User: How does a binder grip a surface made largely of small or nonpolar side chains, with charged ones scattered among them? That is the problem at this mostly helical site on a Cellulomonas PTS EIIB type-1 domain-containing protein.

Target: MDRDRGRGAVPRAARGTARGGGGGDVNDPGVSDEEIARALVALVGGVGNIEAVTSCAVRVRFVLRDFGAVDEDGVRGVPGVVMVARQAGQFQVVLGGRAIPVLRAVRGVLGA

Starting nanobody, numbered sequentially: EVQLVESGGGLVQAGGSLRLSCVASGITVGDHTLAWYRQPPGNERDWVATIVESLGIYADSVKGRFTVSRDNAKNTLYLQMNSLEPEDTATYYCWDKNSRIWGQGTLVTVSS

Structure prediction before any mutation:
């Protein structure tokens, strides 16, 4: 067992919080892309609030009817989410390497 | 009508534990996104934890110490709070994202 409690926090795609201790939180092995997708859909206001979803290599981008329905605190807490951004007409979720499989799962939740 | 009723607050020594309950009526807690928020004296309401789909997600300040859960048979949301610190002193509120209804709050005081 290592003794690193400074910077060696278990990574979440980007620089992590500098805390040791807390097992099971590095890309939680039990958290699937489907689980992440269902949580994100609910947290951005549900299927009815999503007009479109796309991705690039590292982010999933939501076009939403009502940004007021977004639970940003919740989205930031979802495993694998590095950060969020709002830009004209889009709510963007940075997921690193999980972006494309999570987009695929989101489209499954939306029925596309 | 949607009602959320919190209970379980009280006075506890630092390092102690409490479990908060939020009994719901007018909704099915298993079908909703539900959260705990807290308002420290003289401060704004801060997000604590959310249960969404299959996931519990947490603010960094409580991660590893607090656990959110629900019991669908009792239609109840829980917040287990361990390793309490004086900074956890606040009124804790249950919130249903889907209906946008707040509970009345339960006061937690952590003494040193």
């Amino acid at each position: 067992m290592d003794r690193d409690r400074g910077r060696g926090a278990v990574p979440r795609a980007a620089r992590g919080t500098a805390r040791g201790g807390g097992g099971g939180d590095v890309n939680d092995p039990g958290v699937s892309d489907e689980e992440i997708a269902r949580a994100l859909v609910a947290l951005v206001g549900g299927v009815g609030n999503i007009e479109a979803v796309t991705s690039c290599a590292v982010r999933v981008r939501f076009v939403l009817r009502d940004f007021g329905a977004v639970d940003e605190d919740g989205v930031r807490g979802v495993p694998g989410v590095v950060m969020v951004a709002r830009q004209a007409g889009q709510f963007q979720v940075v997921l690193g390497g999980r972006a494309i499989p999570v987009l695929r799962a989101v489209r499954g939740v939306l029925g596309a | 009508e949607v009602q959320l009723v919190e209970s379980g607050g009280g006075l506890v020594q630092a390092g102690g534990s409490l479990r908060l309950s939020c009994v719901a009526s007018g909704i099915t807690v298993g079908d909703h996104t539900l959260a705990w928020y807290r308002q420290p004296p003289g401060n704004e309401r801060d997000w604590v934890a959310t249960i969404v789909e299959s996931l519990g997600i947490y603010a960094d300040s409580v991660k590893g110490r607090f656990t959110v859960s629900r019991d669908n048979a009792k239609n109840t949301l829980y917040l287990q709070m361990n390793s309490l610190e004086p900074e956890d002193t606040a009124t804790y509120y249950c919130w249903d994202k889907n209906s946008r209804i707040w509970g009345q709050g339960t006061l937690v005081t952590v003494s040193s």

Advisor: It has to fit the nonpolar patches while giving nearby charges suitable partners. All structures and outcomes here come from prediction, not measurement.

Initially, the binder's CDR2 loop lays Val52 on target Ala39 and Leu43, Leu55 on target Val31, and Ile57 on target Gly74, Gly77 and Val78. Its Glu53 meets target Arg38, and its Ser54 hydrogen-bonds to target Glu35. In CDR3, Lys97 touches target Leu43 and Asp71 and hydrogen-bonds to the target's Ala69 backbone.

User: Do Ile57Pro, Lys97His and Arg100Tyr make the binder stick better?

Advisor: No, predicted binding is far worse. No reliable pose emerges, so the contacts of binder Ile57 and Lys97 have no counterparts to compare, and no single replacement can be blamed.

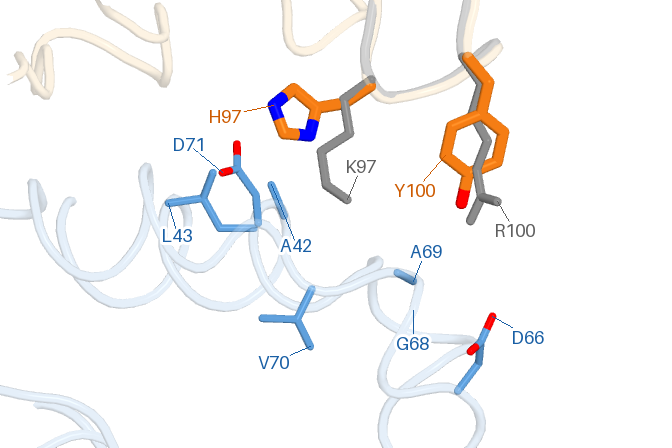
Lys97His and Arg100Tyr overlaid on the earlier pose near target Leu43, Ala69 and Asp71, with old side chains gray, new ones orange and target residues blue. Dashes in these pictures mark polar contacts in a single prediction; the text goes by what most predictions agree on, which may be fewer bonds.

User: Weaker or stronger with Lys97His, Ser99Thr and Arg100Tyr?

Advisor: Stronger, by prediction, making this the current lead. In CDR3, His97 keeps the backbone hydrogen bond and target Leu43, trading target Asp71 for Val10. Where Arg100 grazed target Gly68 and Ala69, Tyr100 rests on target Gly8, Ala9 and Val10, plausibly a good match for a flat ring. Position 99 has no steady contact either way.

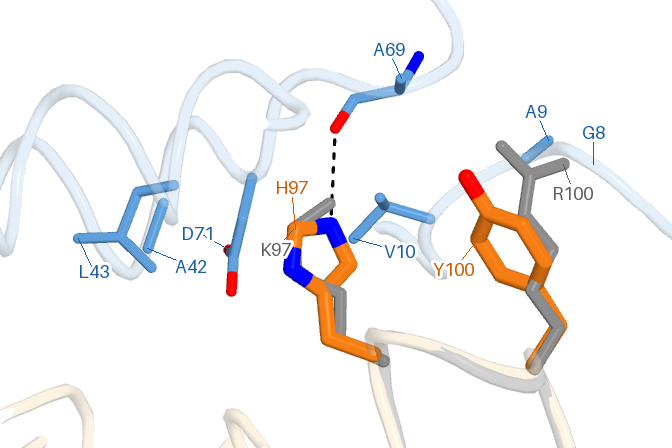
Lys97His and Arg100Tyr near target Val10, Leu43 and Ala69, with the old binder overlaid on the new pose.

User: True or false: Ser54Thr, Leu55Ile and Ile57Pro strengthen binding.

Advisor: False; predicted binding falls sharply, with no dependable pose. All three alter CDR2 contacts, including the hydrogen bond to target Glu35. Added branching and a rigid proline may distort the loop.

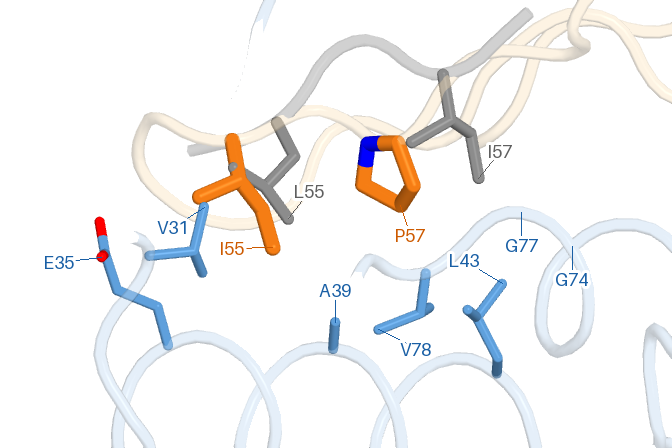
Ile57Pro and Leu55Ile near target Val31, Gly77 and Val78.

User: Is the variant with Ser54Thr, Ile57Pro and Ile101Asn worse than the current lead?

Advisor: Yes, far worse in the prediction, and its placement is uncertain. Binder Ile101 had no steady contact, so suspicion falls on the two CDR2 replacements, which face target Glu35 and the patch around Gly77.

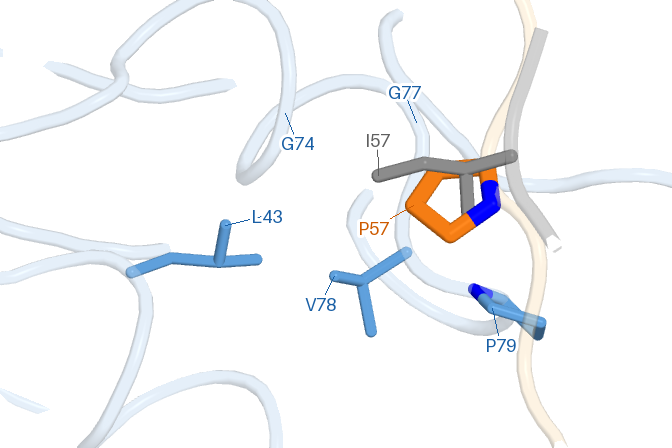
Ile57Pro near target Gly74, Gly77 and Val78.

User: How do Leu55Ile, Gly56Ala and Ile57Pro alter the interaction?

Advisor: The predicted interaction is enhanced, and this becomes the current lead. The pose shifts: Ile55 lies on target Ala39 and Val78 instead of Val31, while Pro57 keeps target Gly77 and Val78 but leaves Gly74. Binder His97 gains target Asp71, though binder Arg45 loses a backbone hydrogen bond to target Ala14.

Proline is therefore tolerated here. Ala56 makes no steady contact but may help shape the loop; keeping Ser54 could also matter.

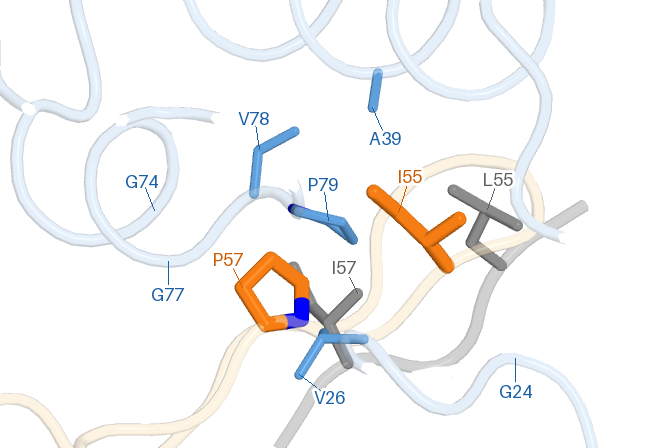
Ile57Pro and Leu55Ile near target Ala39, Gly77 and Val78.

User: Would dropping the variant with Thr33Val, Ile55Leu and His97Phe mean missing a better binder?

Advisor: No, expected binding declines steeply, without a credible pose. Phenylalanine cannot supply His97's side-chain hydrogen bonding, a possible cause. However, position 55 changes too, as does CDR1's Thr33, which brushed target Ala42 and Leu43.

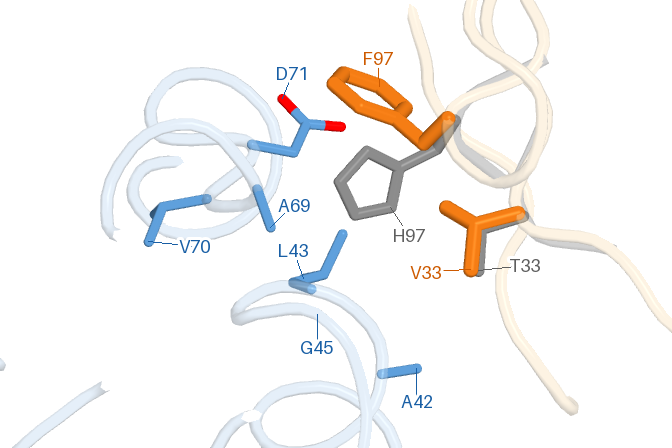
His97Phe and Thr33Val overlaid on the earlier pose near target Ala42, Leu43 and Ala69.

User: Do Ile55Leu, Pro57Leu and Tyr100Met improve the grip?

Advisor: Yes, predicted binding improves, giving a new current lead. In a shifted pose, Leu55 covers target Val31, Glu35 and Ala39 rather than Ala39 and Val78, and Leu57 adds target Gly74 to proline's contacts. Met100 settles on target Ala69, which Tyr100 had come to touch only lightly. Binder Trp95 gains target Asp71, and binder Trp47 moves from target Gly74 to Gly77.

Flexible nonpolar chains probably follow this surface well, though the three share the credit.

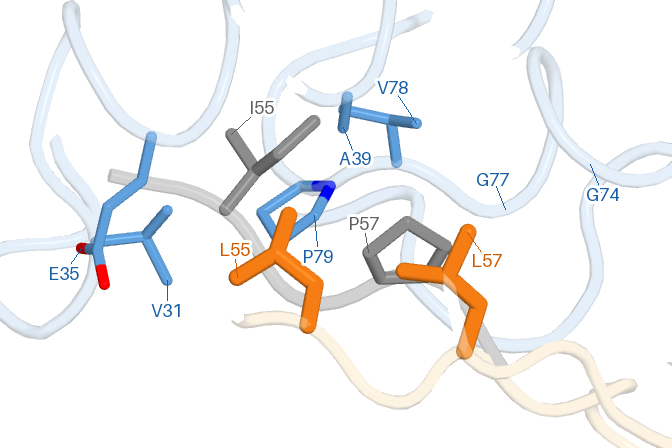
Pro57Leu and Ile55Leu near target Val31, Ala39, Gly74 and Val78.

User: Weaker or stronger with Glu53Asp, Ser54Lys and Leu55Tyr?

Advisor: Much weaker, as modelled, with no settled pose. The serine that bonded to target Glu35 is gone, and tyrosine may be too bulky for leucine's place against target Val31 and Ala39.

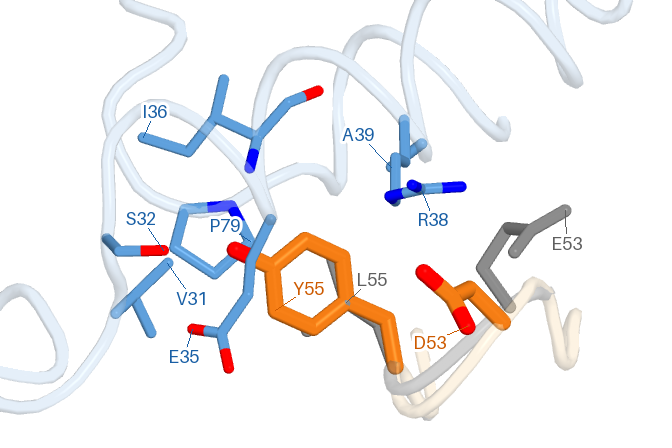
Leu55Tyr and Glu53Asp near target Val31, Glu35 and Arg38.

User: True or false: Val52Ala, Leu55Met and Tyr58Phe strengthen binding.

Advisor: False; computed binding is far weaker. Ala52 keeps target Leu43 but loses Ala39, perhaps leaving a gap. Met55 trades target Val31 for Ile36 and Pro79, and Phe58 loses tyrosine's faint contact with target Gly21 and Gly22. Binder Trp47 and Trp95 also lose target Gly77 and Asp71, respectively.

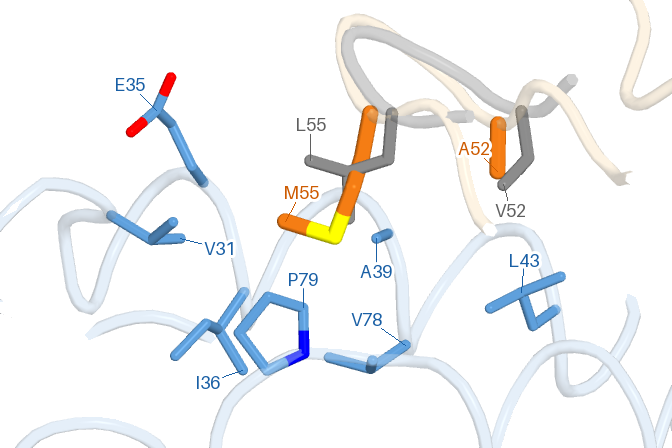
Leu55Met and Val52Ala near target Ile36, Ala39 and Leu43.

User: Is the variant with Leu55Phe, Tyr58Asp and Ile101Phe worse than the current lead?

Advisor: Yes, predicted to be much worse, with no trustworthy pose. Binder positions 58 and 101 had little or no contact, so crowding by the ring at 55, beside target Val31 and Ala39, is a reasonable guess.

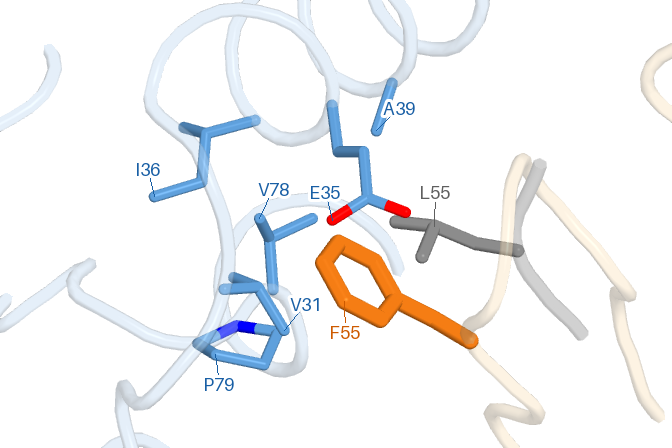
Leu55Phe near target Val31, Glu35 and Ala39.

User: What do Leu57Ser, His97Lys and Thr99Asn do to the interaction?

Advisor: It is greatly diminished in the prediction. Lys97 preserves histidine's contacts, and Asn99 stays off the interface. Ser57 hydrogen-bonds to the target's Gly74 backbone but loses Val78. The pose shifts, breaking the hydrogen bond from binder Tyr37 to target Asp73. A new polar bond seems a poor exchange for nonpolar coverage.

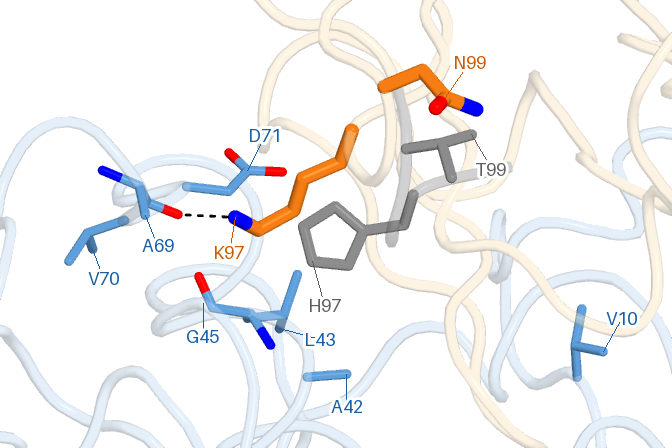
His97Lys and Thr99Asn near target Leu43, Ala69 and Asp71.

User: Would I miss a better binder by dropping Glu53Asp with Ser54Lys and Ala59Leu?

Advisor: No, predicted binding declines heavily. Asp53 forms a salt bridge with target Arg38, but Lys54 gives up the hydrogen bond to target Glu35 and brings positive charge near that same arginine. Repulsion may outweigh the bridge. The pose shifts, binder Leu55 loses target Glu35, and Leu59 only skims target Thr17.

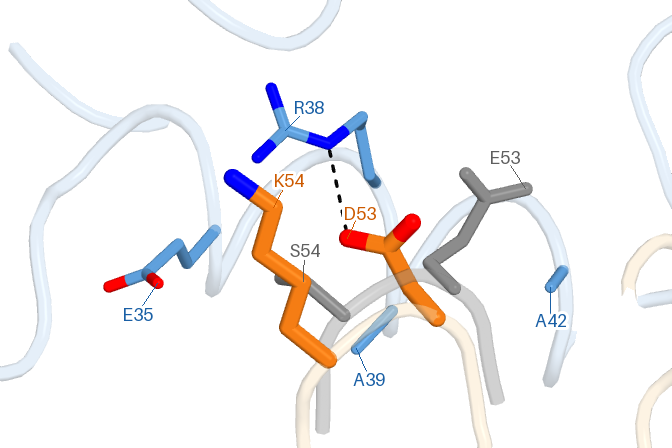
Glu53Asp and Ser54Lys near target Glu35 and Arg38.

User: Do Ser54Asn, Leu57Ile and His97Phe make it stick better?

Advisor: No, it is predicted to bind far worse, with no clear pose. Isoleucine worked at 57 in the starting design, which points toward the other two: both alter hydrogen-bonding residues, the partners of target Glu35 and Ala69.

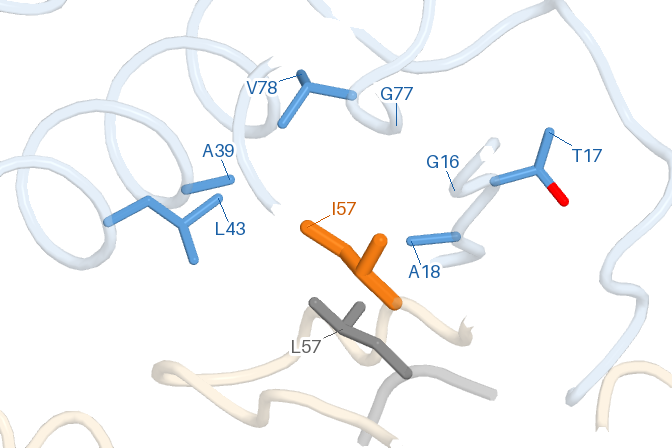
Leu57Ile near target Leu43, Gly77 and Val78.

User: Weaker or stronger with Val52Asp, Leu55Thr and Tyr58Leu?

Advisor: Far weaker, by prediction, and the pose is unresolved. Aspartate would put a charge against nonpolar target Ala39 and Leu43, which is usually costly, while threonine offers less reach than Leu55.

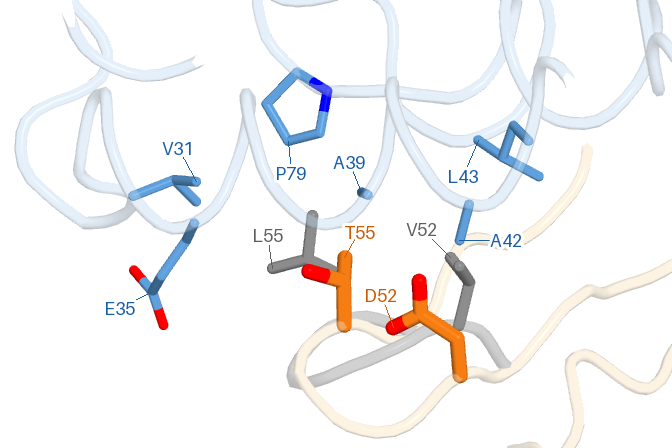
Val52Asp and Leu55Thr overlaid on the earlier pose near target Val31, Ala39 and Leu43.

User: True or false: Glu53Arg, Ser54Gly and Leu55Thr strengthen binding.

Advisor: False; expected binding drops greatly, and the binder sits differently. Arg53 leaves target Arg38, possibly repelled, and forms a salt bridge with target Asp71. Gly54 loses the hydrogen bond, and Thr55 retains only target Ala39.

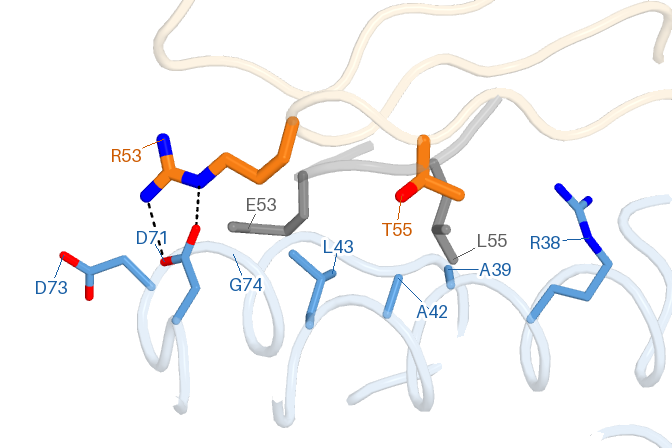
Glu53Arg and Leu55Thr near target Arg38, Ala39 and Asp71, with the old binder overlaid on the new pose.

User: Is the variant with Leu57Tyr, His97Arg and Ile101Tyr worse than the current lead?

Advisor: Yes, far worse as computed, with no reliable placement. Larger side chains may fit poorly where Leu57 met target Gly74 and Gly77 and His97 met target Leu43, but there are no new contacts to confirm that.

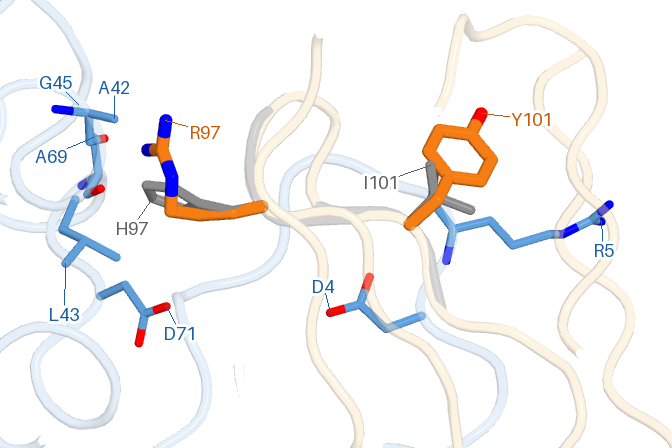
His97Arg and Ile101Tyr overlaid on the earlier pose near target Leu43, Ala69 and Asp71.

User: How do Thr33Arg, Ala59Ile and Ile101Glu affect the interaction?

Advisor: The predicted interaction is much diminished. Unlike the marginal Thr33, Arg33 hydrogen-bonds to the target's Ala42 backbone, lies on Leu43 and forms a salt bridge with Asp71. But the pose shifts, and binder Trp95, His97 and Met100 lose target Asp71, Leu43 and Ala69, respectively. Arginine may be displacing CDR3; the other replacements make no steady contact.

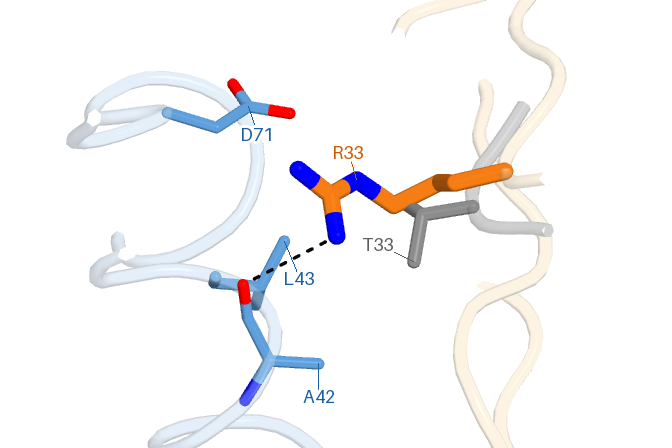
Thr33Arg near target Ala42, Leu43 and Asp71.

User: Would dropping Leu55Tyr with Leu57Val and Ala59Leu cost me a better binder?

Advisor: No, modelled binding is far poorer, lacking a convincing pose. Both CDR2 leucines go: tyrosine may crowd target Val31 and Ala39, while valine may not span target Gly74 to Val78.

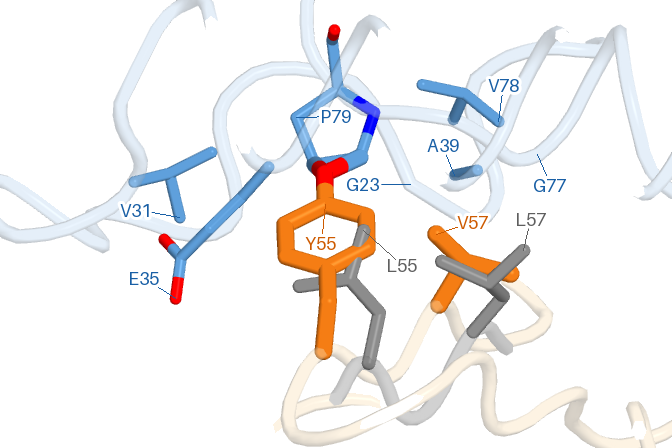
Leu57Val and Leu55Tyr near target Val31, Ala39 and Val78.

User: Do Leu55Tyr, Trp95Met and Met100Phe make it stick better?

Advisor: No, predicted binding is far worse, and no firm pose appears. Another ring occupies position 55, but the CDR3 residues resting on target Asp71 and Ala69 also change, so the cause is unresolved.

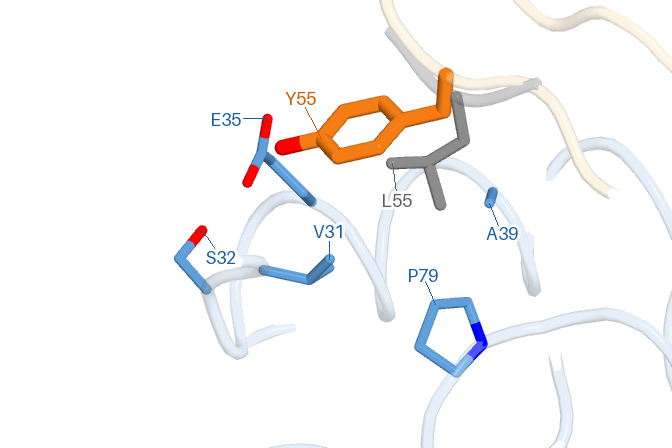
Leu55Tyr overlaid on the earlier pose near target Val31, Glu35 and Ala39.

User: Which design comes out best, and what does this target want?

Advisor: The best carries Gly56Ala, Ile57Leu, Lys97His, Ser99Thr and Arg100Met relative to the start. Its predicted binding is far better, with a confidently modelled interface.

Final sequence: EVQLVESGGGLVQAGGSLRLSCVASGITVGDHTLAWYRQPPGNERDWVATIVESLALYADSVKGRFTVSRDNAKNTLYLQMNSLEPEDTATYYCWDHNTMIWGQGTLVTVSS

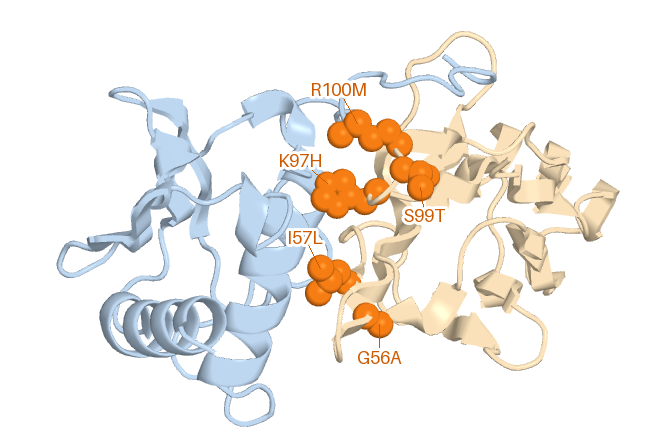
The final complex, with the target pale blue, the binder pale orange and side chains that differ from the start as orange spheres.

The predictions favor moderately sized nonpolar side chains in CDR2: Val52 on target Ala39 and Leu43, Leu55 across target Val31, Glu35 and Ala39, and Leu57 over target Gly74, Gly77 and Val78. Between them, they favor keeping Glu53 by target Arg38 and Ser54 bonded to target Glu35.

In CDR3, they favor a hydrogen-bond donor such as His97 for the target's Ala69 backbone, with Trp95 on target Asp71 and Met100 on target Ala69. The framework adds Tyr37 and Trp47 at target Asp73, and Lys63 bonded to the target's Gly21 backbone.

Since replacements always came in groups, individual preferences remain inferences. Still, the predictions argue against aromatic rings at 55, phenylalanine at 97, shrinking or charging 52, positive charge near target Arg38, and new salt bridges gained at the expense of existing packing.